A binder for this site on the Amycolatopsis polyketide cyclase faced a mixed chemical problem. Nonpolar side chains on the target's strands lay beside loops rich in aspartate, glutamate and arginine. Covering nonpolar surface is generally favorable, but covering a charge strips away its water, a cost that a suitable partner must repay.

Target sequence: MTVFLAGPGVTLTLTDLDASEGDLVYFTARAEGNGLAASASVMTLHGDGLGPFTAGLERDFRGWSGERVWQSARADLGLRATHHGRAVELAWTLQGREPIHDETRPWAVTVRTFVTPGEELRTFGAEVAEFLAT

Starting minibinder, 68 residues: EEFEIVEESDEEFPYYYFVLRARIGDDEYLLYSRLIIQKDTGDSEEEIERKIRIFIREVIKEAKEALQ

In silico complex, binder last:
């Protein structure tokens, strides 16, 4: 199962879910574009509430003020959602992890993907829920 | 598995800081790490405590693997 999103000149993919470690659920976040290729292994504790977070976005498809913010337990992946009226901006931040110097991340990238508030946002929420249920 | 939490703080939202002192092999390391707990998930205090224990174990495991 894969979650796929796109923005101008960029794609964001969630893939390779691994729930074999009991309470630890891992997956890969991949950002690709012209001159950009980055992937992060995302560690979560039971998904870190990403499913409920995205369900909340689709519930409020008519609009919200400011940013809705989600981050994975170790900040490997972050999501900032902004409602622009005719589009929902999903800004994804991927960060590399350094085992010995965890507070010093070797790199970070942010890519912006967009969905319409109705159909595409509902599809996104459903895909995230299905992805995390795998 | 020899570690202790050297410092614990509760920030406004949504995360905790940890400073972990861990013995890996014959050496002692000071590991700094942050665990983000999303308050909107409805986690009970017991669930948060369990997540902290799992998180600490994984941080130490990753450090051990990197040093081998």
């Amino acid at each position: 199962m894969t979650v796929f999103l796109a923005g101008p000149g960029v794609t964001l993919t969630l893939t390779d879910l691994d729930a074999s470690e009991g309470d630890l659920v891992y997956f890969t976040a991949r950002a690709e574009g012209n001159g950009l290729a980055a992937s992060a292994s995302v560690m979560t504790l039971h998904g870190d509430g990403l499913g409920p977070f995205t369900a909340g976005l689709e519930r409020d498809f008519r609009g919200w003020s400011g940013e809705r913010v989600w981050q994975s337990a170790r900040a490997d992946l972050g999501l900032r959602a902004t409602h622009h009226g005719r589009a929902v901006e999903l800004a994804w931040t991927l960060q590399g992890r350094e085992p010995i110097h965890d507070e010093t991340r070797p790199w970070a990238v942010t890519v912006r993907t967009f969905v319409t508030p109705g159909e595409e946002l509902r599809t996104f929420g459903a895909e995230v829920a299905e992805f995390l249920a795998t | 598995e020899e570690f202790e939490i050297v410092e614990e703080s509760d920030e406004e939202f949504p995360y905790y800081y940890f400073v972990l002192r861990a013995r890996i092999g014959d050496d002692e390391y000071l590991l700094y790490s942050r665990l983000i707990i999303q308050k909107d998930t409805g986690d009970s205090e017991e669930e948060i405590e369990r997540k902290i224990r799992i998180f600490i174990r994984e941080v130490i495991k990753e450090a051990k693997e990197a040093l081998q």

All structures and outcomes here were computed, and none came from a binding measurement. Each trial altered the baseline, meaning the best design up to that point, and was judged against it. Residues belong to the binder unless assigned to the target.

## Trial 1: positions 34, 36 and 54

The first variant was p.Arg34Tyr + p.Ile36Trp + p.Ile54Asn. On strand 3, Arg34 grazed the target, while Ile36 lay against target Gln71, Ala73 and Ala75 and shared a backbone hydrogen bond with that Ala73. Helical Ile54 covered target Asp23, Leu24 and Leu45. The combination was predicted to be severely damaging. No reliable binding arrangement emerged, though tryptophan may have crowded its site and asparagine probably suited the leucines poorly.

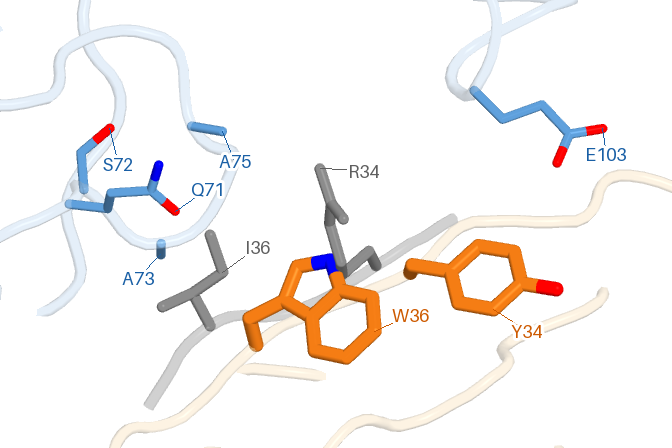
The p.Ile36Trp + p.Arg34Tyr substitutions are overlaid on the earlier pose near target Gln71, Ala73, Ala75 and Glu103, with old side chains gray, new ones orange and target residues blue. These views use one predicted model apiece and draw its polar contacts as dashes; the text follows the consensus of the predictions, so the two can differ.

## Trial 2: positions 33, 35 and 58

Next came p.Ser33Arg + p.Leu35Gln + p.Glu58Asp. On strand 3, Ser33 hydrogen-bonded to target Asp102 and Leu35 touched target Ala73. Helical Glu58 rested on target Leu24 and Met43 and hydrogen-bonded to target Tyr26. The calculation strongly disfavored this variant and could not place it confidently. Aspartate, one methylene shorter, may have fallen short of the tyrosine, but either strand substitution could also have been responsible.

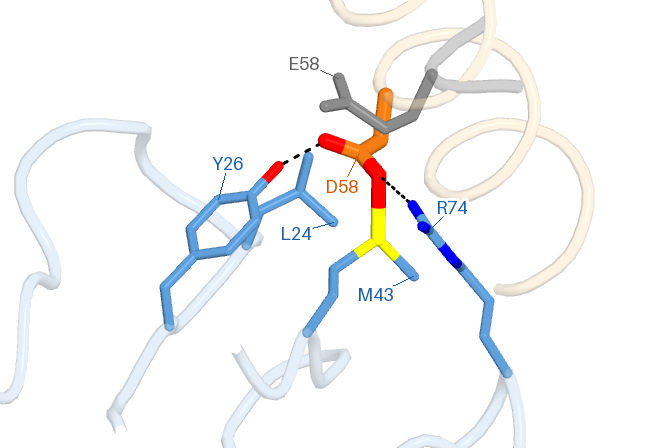
The p.Glu58Asp substitution is shown with target Leu24, Tyr26, Met43 and Arg74.

## Trial 3: positions 31, 54 and 66

In p.Leu31Ala + p.Ile54Glu + p.Ala66Met, the strand leucine had brushed target Ile100. On the helix, Ile54 had covered target Asp23, Leu24 and Leu45, and Ala66 had met target Pro99 and Ile100. The result was a far poorer predicted binder, with no dependable pose. A carboxylate beside leucines and an aspartate was one plausible cause, combining desolvation with charge repulsion.

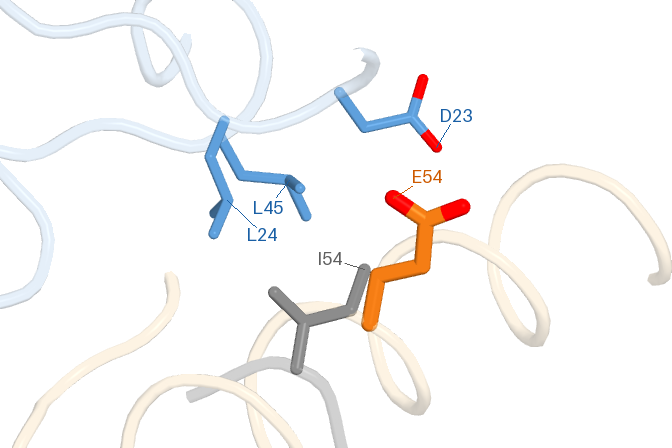
Target Asp23, Leu24 and Leu45 are drawn around p.Ile54Glu.

## Trial 4: positions 34, 66 and 67

The set p.Arg34His + p.Ala66Ser + p.Leu67Ala changed a marginal strand contact and the helix end, where Ala66 touched target Pro99 and both it and Leu67 touched target Ile100. It was predicted to destabilize the complex. The new geometry was uncertain, but a more polar, less bulky helix end would probably cover that nonpolar pair less well.

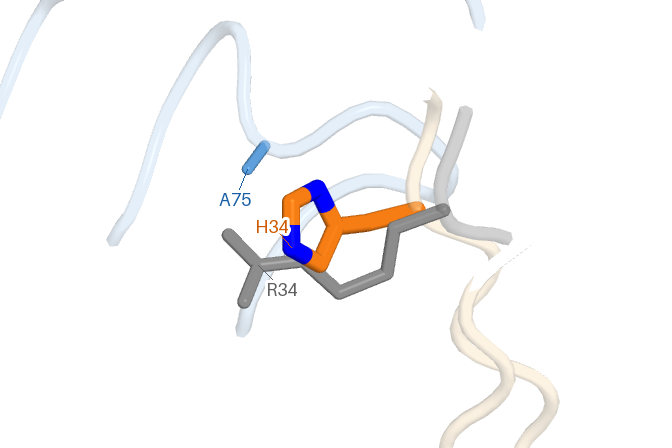
The p.Arg34His substitution appears near target Ala75.

## Trial 5: positions 32, 36 and 58

This trial introduced p.Tyr32Phe + p.Ile36Met + p.Glu58Trp. Tyr32, on strand 3, had leaned on target Glu103, Ile36 on the target's Ala73 loop, and Glu58 had hydrogen-bonded to target Tyr26. The variant was disfavored by the calculation. Without a trustworthy pose the cause stayed open, although tryptophan could not have replaced glutamate as a hydrogen-bond acceptor.

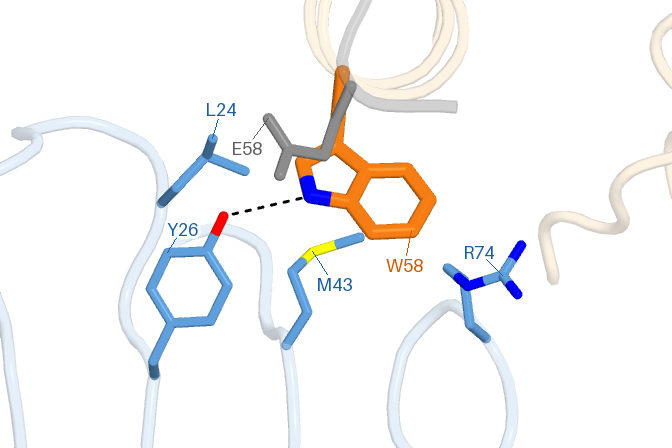
The p.Glu58Trp substitution is drawn with target Leu24, Tyr26, Met43 and Arg74.

## Trial 6: positions 38 and 59

Both residues replaced in p.Gln38Ile + p.Val59Leu made only glancing contact: strand residue Gln38 with target Asp48 and Val69 through Gln71, and helical Val59 with target Arg74. The pair was predicted to be tolerated, without gain, and was not kept. The binder shifted, Leu59 settled against target Arg74, and Ile38 found no lasting partner. New hydrogen bonds from Leu30 and Leu31 may have offset losses such as the bond from Ser33 to target Asp102.

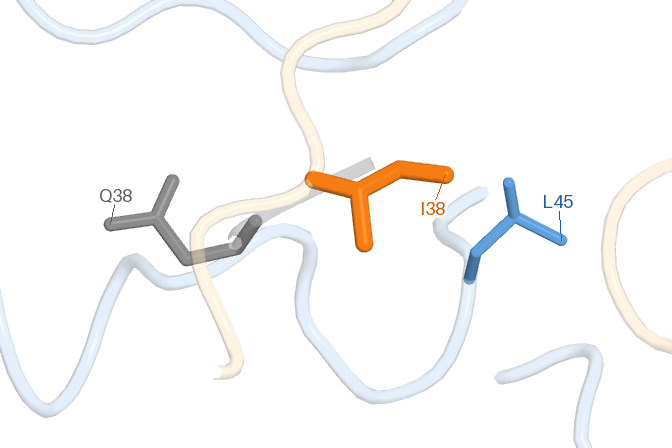
The p.Gln38Ile substitution is shown with target Leu45, the old binder superimposed on the new pose.

## Trial 7: positions 32, 38 and 54

With p.Tyr32Lys + p.Gln38Asn + p.Ile54Val, the changes fell on the tyrosine against target Glu103, the loosely engaged glutamine and the isoleucine over the target's leucines. The set was predicted to be strongly advantageous and became the baseline.

Asn38 hydrogen-bonded to the target backbone at Asp48 and Gln71. Lys32 and Val54 kept their predecessors' contacts, and Glu62 gained a hydrogen bond to target Tyr26. The shorter amide may have fitted the backbone spacing better, and lysine may have complemented the acidic loop, but no substitution was tested alone.

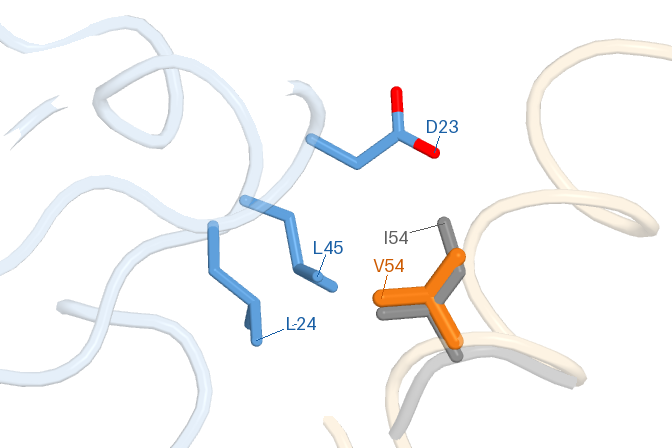
The p.Ile54Val substitution appears beside target Asp23, Leu24 and Leu45.

## Trial 8: positions 36, 63 and 67

Before p.Ile36Phe + p.Ala63Asn + p.Leu67Val, Ile36 lay on the target's Ala73 loop, while on the helix Ala63 skimmed target Ile100 and Leu67 pressed against it. The variant was a poorer predicted binder. Phe36 preserved the old contacts and Asn63 reached target Ile100, but Val67 lost its hold, as did Glu62 on target Tyr26. Trading leucine for a polar amide against the isoleucine may have been costly.

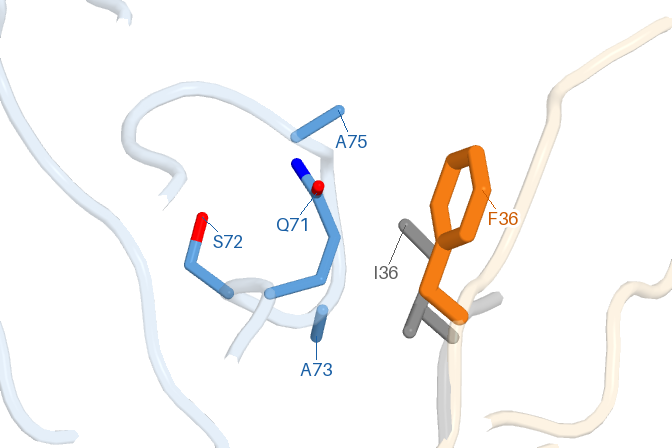
Target Gln71, Ser72, Ala73 and Ala75 are shown with p.Ile36Phe.

## Trial 9: positions 38 and 67

The pair p.Asn38Gln + p.Leu67Met altered the bridge between target Asp48 and Gln71 and the contact with target Ile100. The calculation disfavored it. Met67 still met the isoleucine, and Gln38 touched target Trp70, but it kept only the hydrogen bond to target Gln71. This supported the idea that amide length mattered, although methionine could have contributed.

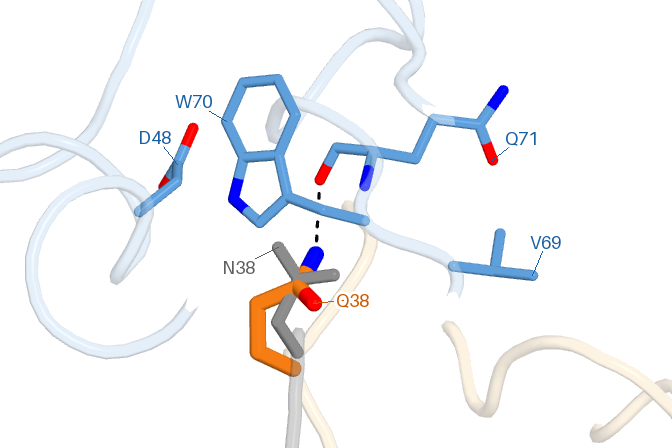
The p.Asn38Gln substitution is drawn among target Asp48, Val69, Trp70 and Gln71.

## Trial 10: positions 13 and 58

In p.Phe13Leu + p.Glu58Gln, loop residue Phe13 had no persistent target contact, whereas Glu58 engaged target Leu24, Met43 and Tyr26. These substitutions were predicted to stabilize the complex, and both were carried forward. Gln58 kept the packing and the hydrogen bond, and Leu13 stayed off the interface. Pro14 gained target Val69, while Glu62 lost its bond to target Tyr26. A neutral amide was probably cheaper than a carboxylate to bury against nonpolar side chains.

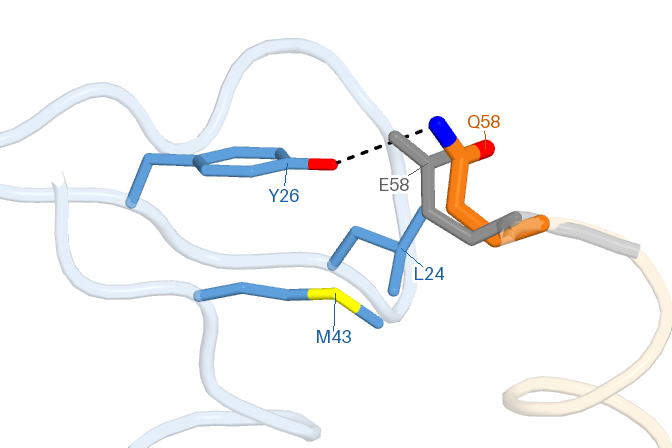
The p.Glu58Gln substitution appears with target Leu24, Tyr26 and Met43.

## Trial 11: positions 4, 13 and 56

The substitutions p.Glu4Lys + p.Leu13Phe + p.Ile56Val lay on strand 1, a loop and the helix, all without sustained target contact. They were predicted to be tolerated, with little change, and the baseline stood. None of the new residues engaged the target. Restoring Phe13 at little apparent cost hinted that Gln58 explained the previous gain, though the accompanying substitutions blurred the comparison.

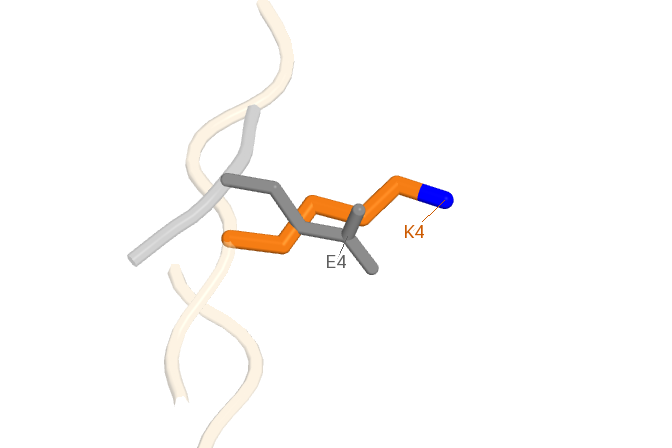
The p.Glu4Lys substitution is shown with no target residue near enough to draw.

## Trial 12: positions 19 and 31

For p.Val19Ile + p.Leu31Met, the strand 2 valine had grazed target Glu103, and the strand 3 leucine now had no regular partner. The pair was predicted to be damaging. Met31 reached target Ile100 and Ile19 made no lasting contact, while Phe55 lost target Met43 and Ala66 lost target Pro99. The added contact may have come at the expense of the helix's seating.

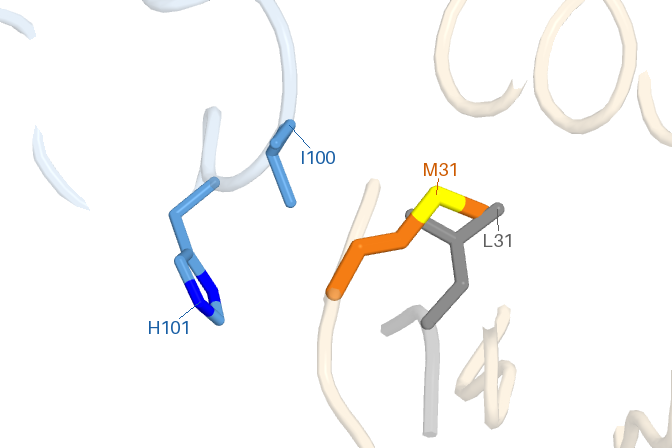
Target Ile100 and His101 are drawn beside p.Leu31Met.

## Trial 13: positions 36, 38 and 50

This variant carried p.Ile36Pro + p.Asn38Gln + p.Arg50Lys. Ile36 and Asn38 had hydrogen-bonded to the target backbone, and helical Arg50 had formed a salt bridge with target Asp23. It was predicted to destabilize the complex greatly, and no credible pose was found. Proline lacks a backbone NH and distorts strands, so disrupted pairing with target Ala73 was a likely contributor.

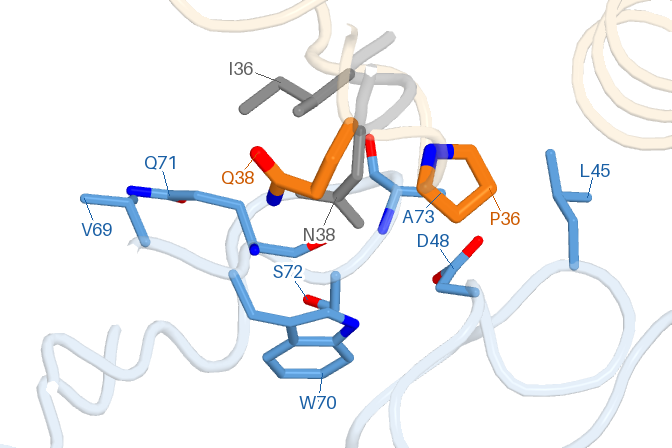
The p.Ile36Pro + p.Asn38Gln substitutions are overlaid on the earlier pose near target Asp48, Trp70, Gln71 and Ala73.

## Trial 14: positions 33, 55 and 59

Ahead of p.Ser33Gln + p.Phe55Tyr + p.Val59Thr, Ser33 lacked a steady partner, helical Phe55 lay against target Met43, Ala73 and Arg74, and Val59 brushed that arginine. The calculation strongly disfavored the set. Gln33 hydrogen-bonded to the target backbone at Pro99 and Ile100, but Tyr55 lost target Ala73 and Thr59 made no stable contact. Partly burying new hydroxyls on the helix may have cost more than the added hydrogen bonds returned.

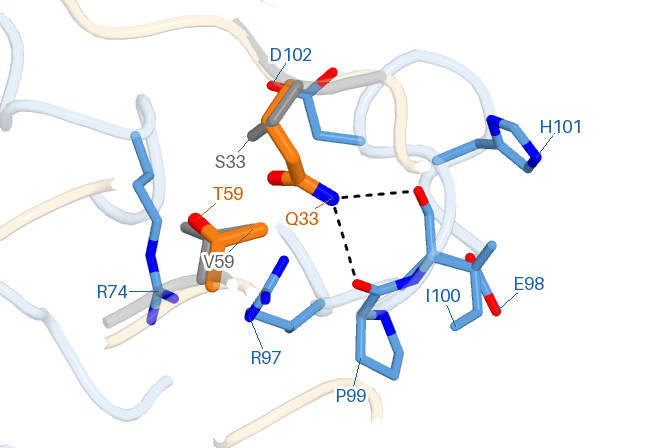
The p.Ser33Gln + p.Val59Thr substitutions appear with target Arg74 and Arg97 through Asp102.

## Trial 15: positions 12, 18 and 19

Among the loop and strand 2 residues changed by p.Glu12Asn + p.Phe18Ile + p.Val19Thr, only Val19 touched the target, lightly, at Glu103. The variant was a much poorer predicted binder. Thr19 kept that faint contact, and Phe55 lost target Met43. The contacts did not explain so large an effect; losing Phe18 might have disturbed the binder's own fold.

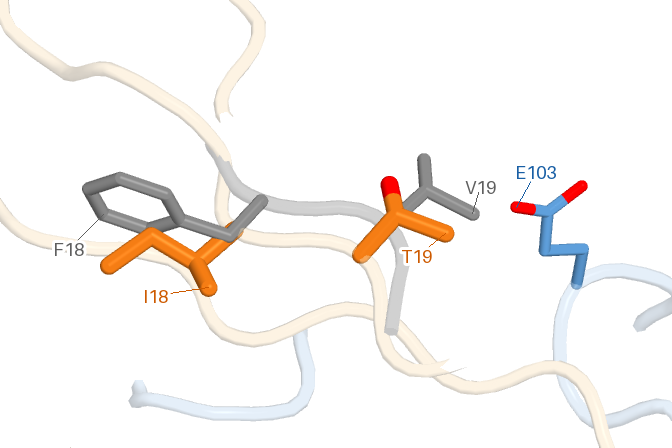
Target Glu103 is shown with p.Val19Thr + p.Phe18Ile.

## Trial 16: positions 31, 32 and 62

The next set was p.Leu31Val + p.Lys32Ala + p.Glu62Ala. Leu31 had no consistent contact, while salt bridges joined Lys32 to target Glu103 and helical Glu62 to target Arg74 and Arg97. It was predicted to be highly damaging. Val31 and Ala32 only skimmed the target, and Ala62 had no steady contact. Leaving the target's charges without partners was the likeliest explanation.

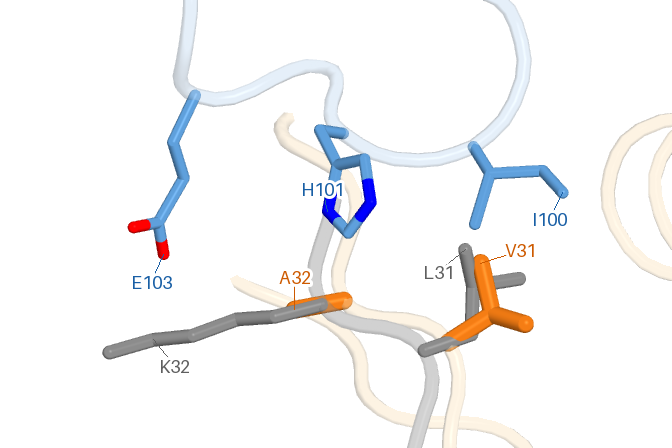
The p.Lys32Ala + p.Leu31Val substitutions are drawn near target Ile100, His101 and Glu103.

## Trial 17: positions 29 and 51

In p.Tyr29Thr + p.Lys51Asn, the strand 3 tyrosine had rested on target Ile100 and the helical lysine on target Leu45. The variant was an essentially equal predicted binder and was not adopted. Both smaller residues kept those contacts, suggesting some latitude at these positions.

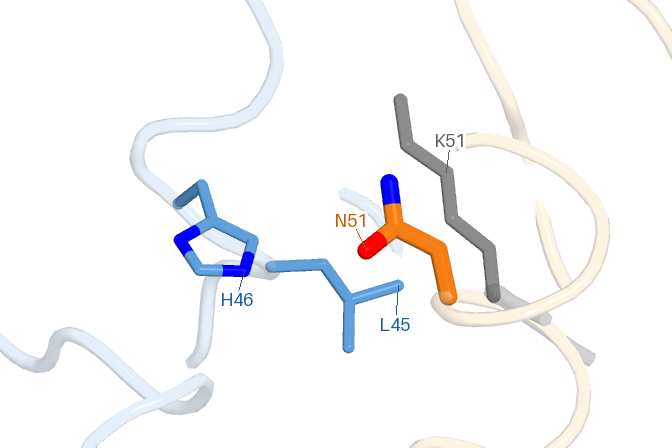
The p.Lys51Asn substitution appears beside target Leu45 and His46.

## Trial 18: positions 19, 41 and 64

This trial made p.Val19Thr + p.Thr41Asn + p.Lys64Glu. Val19 had brushed target Glu103, loop residue Thr41 had grazed target Asp48 and Gly49, and helical Lys64 had no lasting contact. The calculation favored the set, which became the baseline. Asn41 hydrogen-bonded to the backbone of target Asp48 and Val59 gained target Asp102, while Thr19 and Glu64 stayed unengaged. The new bond was a plausible, though unisolated, cause. Thr19's presence here also suggested that it had not caused the trial 15 loss by itself.

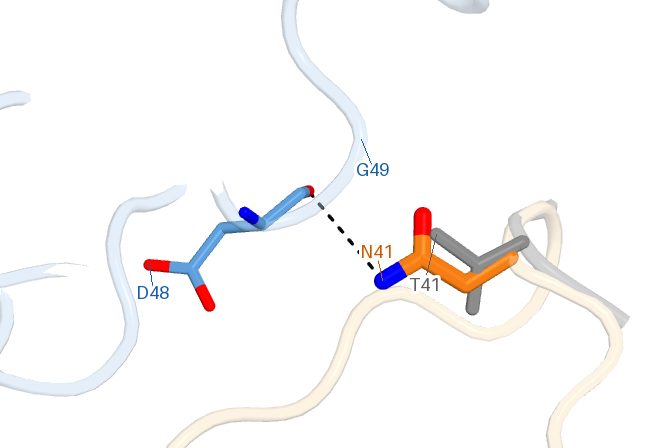
Target Asp48 and Gly49 are drawn with p.Thr41Asn.

## Trial 19: positions 13, 32 and 55

Before p.Leu13Phe + p.Lys32Pro + p.Phe55Leu, Leu13 lay off the interface, Lys32 shared a backbone hydrogen bond with target Glu103, and Phe55 touched target Met43, Ala73 and Arg74. The combination was predicted to destabilize the complex severely. Pro32 touched target Asp102 and Glu103 without that bond, and Leu55 exchanged target Met43 and Arg74 for Leu45. Broken backbone pairing and loss of the aromatic ring may both have contributed.

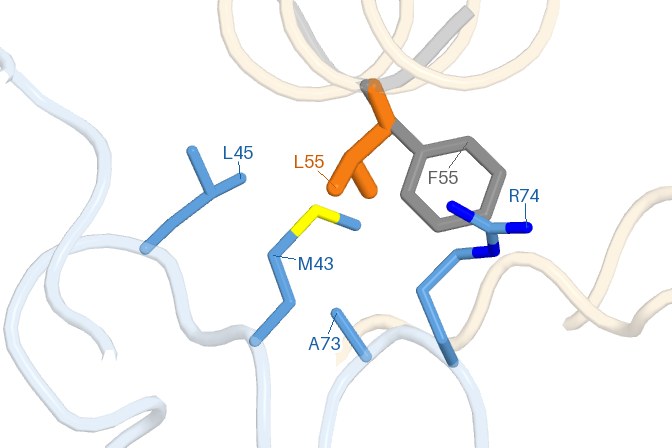
The p.Phe55Leu substitution is shown among target Met43, Leu45, Ala73 and Arg74.

## The resulting design

The best design came from trial 18 and was a far better predicted binder than the start. It carried p.Phe13Leu + p.Val19Thr + p.Tyr32Lys + p.Gln38Asn + p.Thr41Asn + p.Ile54Val + p.Glu58Gln + p.Lys64Glu, and its interface was modelled with confidence.

Final sequence: EEFEIVEESDEELPYYYFTLRARIGDDEYLLKSRLIINKDNGDSEEEIERKIRVFIRQVIKEAEEALQ

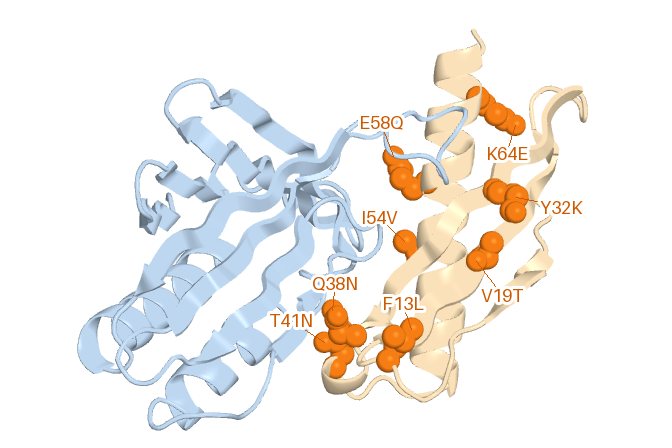
The whole final complex is shown with the target pale blue, the binder pale orange and side chains that differ from the start as orange spheres.

Because substitutions always came in groups, preferences at single positions remained inferences. Along strand 3 and the following loop, the predictions favored Lys32 beside target Glu103, Ile36 paired with target Ala73, and short amides at 38 and 41 to reach the target backbone.

On the helix, they favored a compact nonpolar residue at 54 over target Leu24 and Leu45, phenylalanine at 55, and a neutral amide at 58 for target Tyr26. They also favored glutamate at 62 for target Arg74, with Ala66 and Leu67 against target Pro99 and Ile100.

The calculation disfavored variants that put proline in the pairing strand, enlarged residue 36, made 54 polar, added hydroxyls at 55 and 59, or removed the charges at 32 and 62. Overall, it favored nonpolar cover for the target's nonpolar patches, opposite charges for its charged loops, and hydrogen-bonding groups of the length needed to meet its backbone.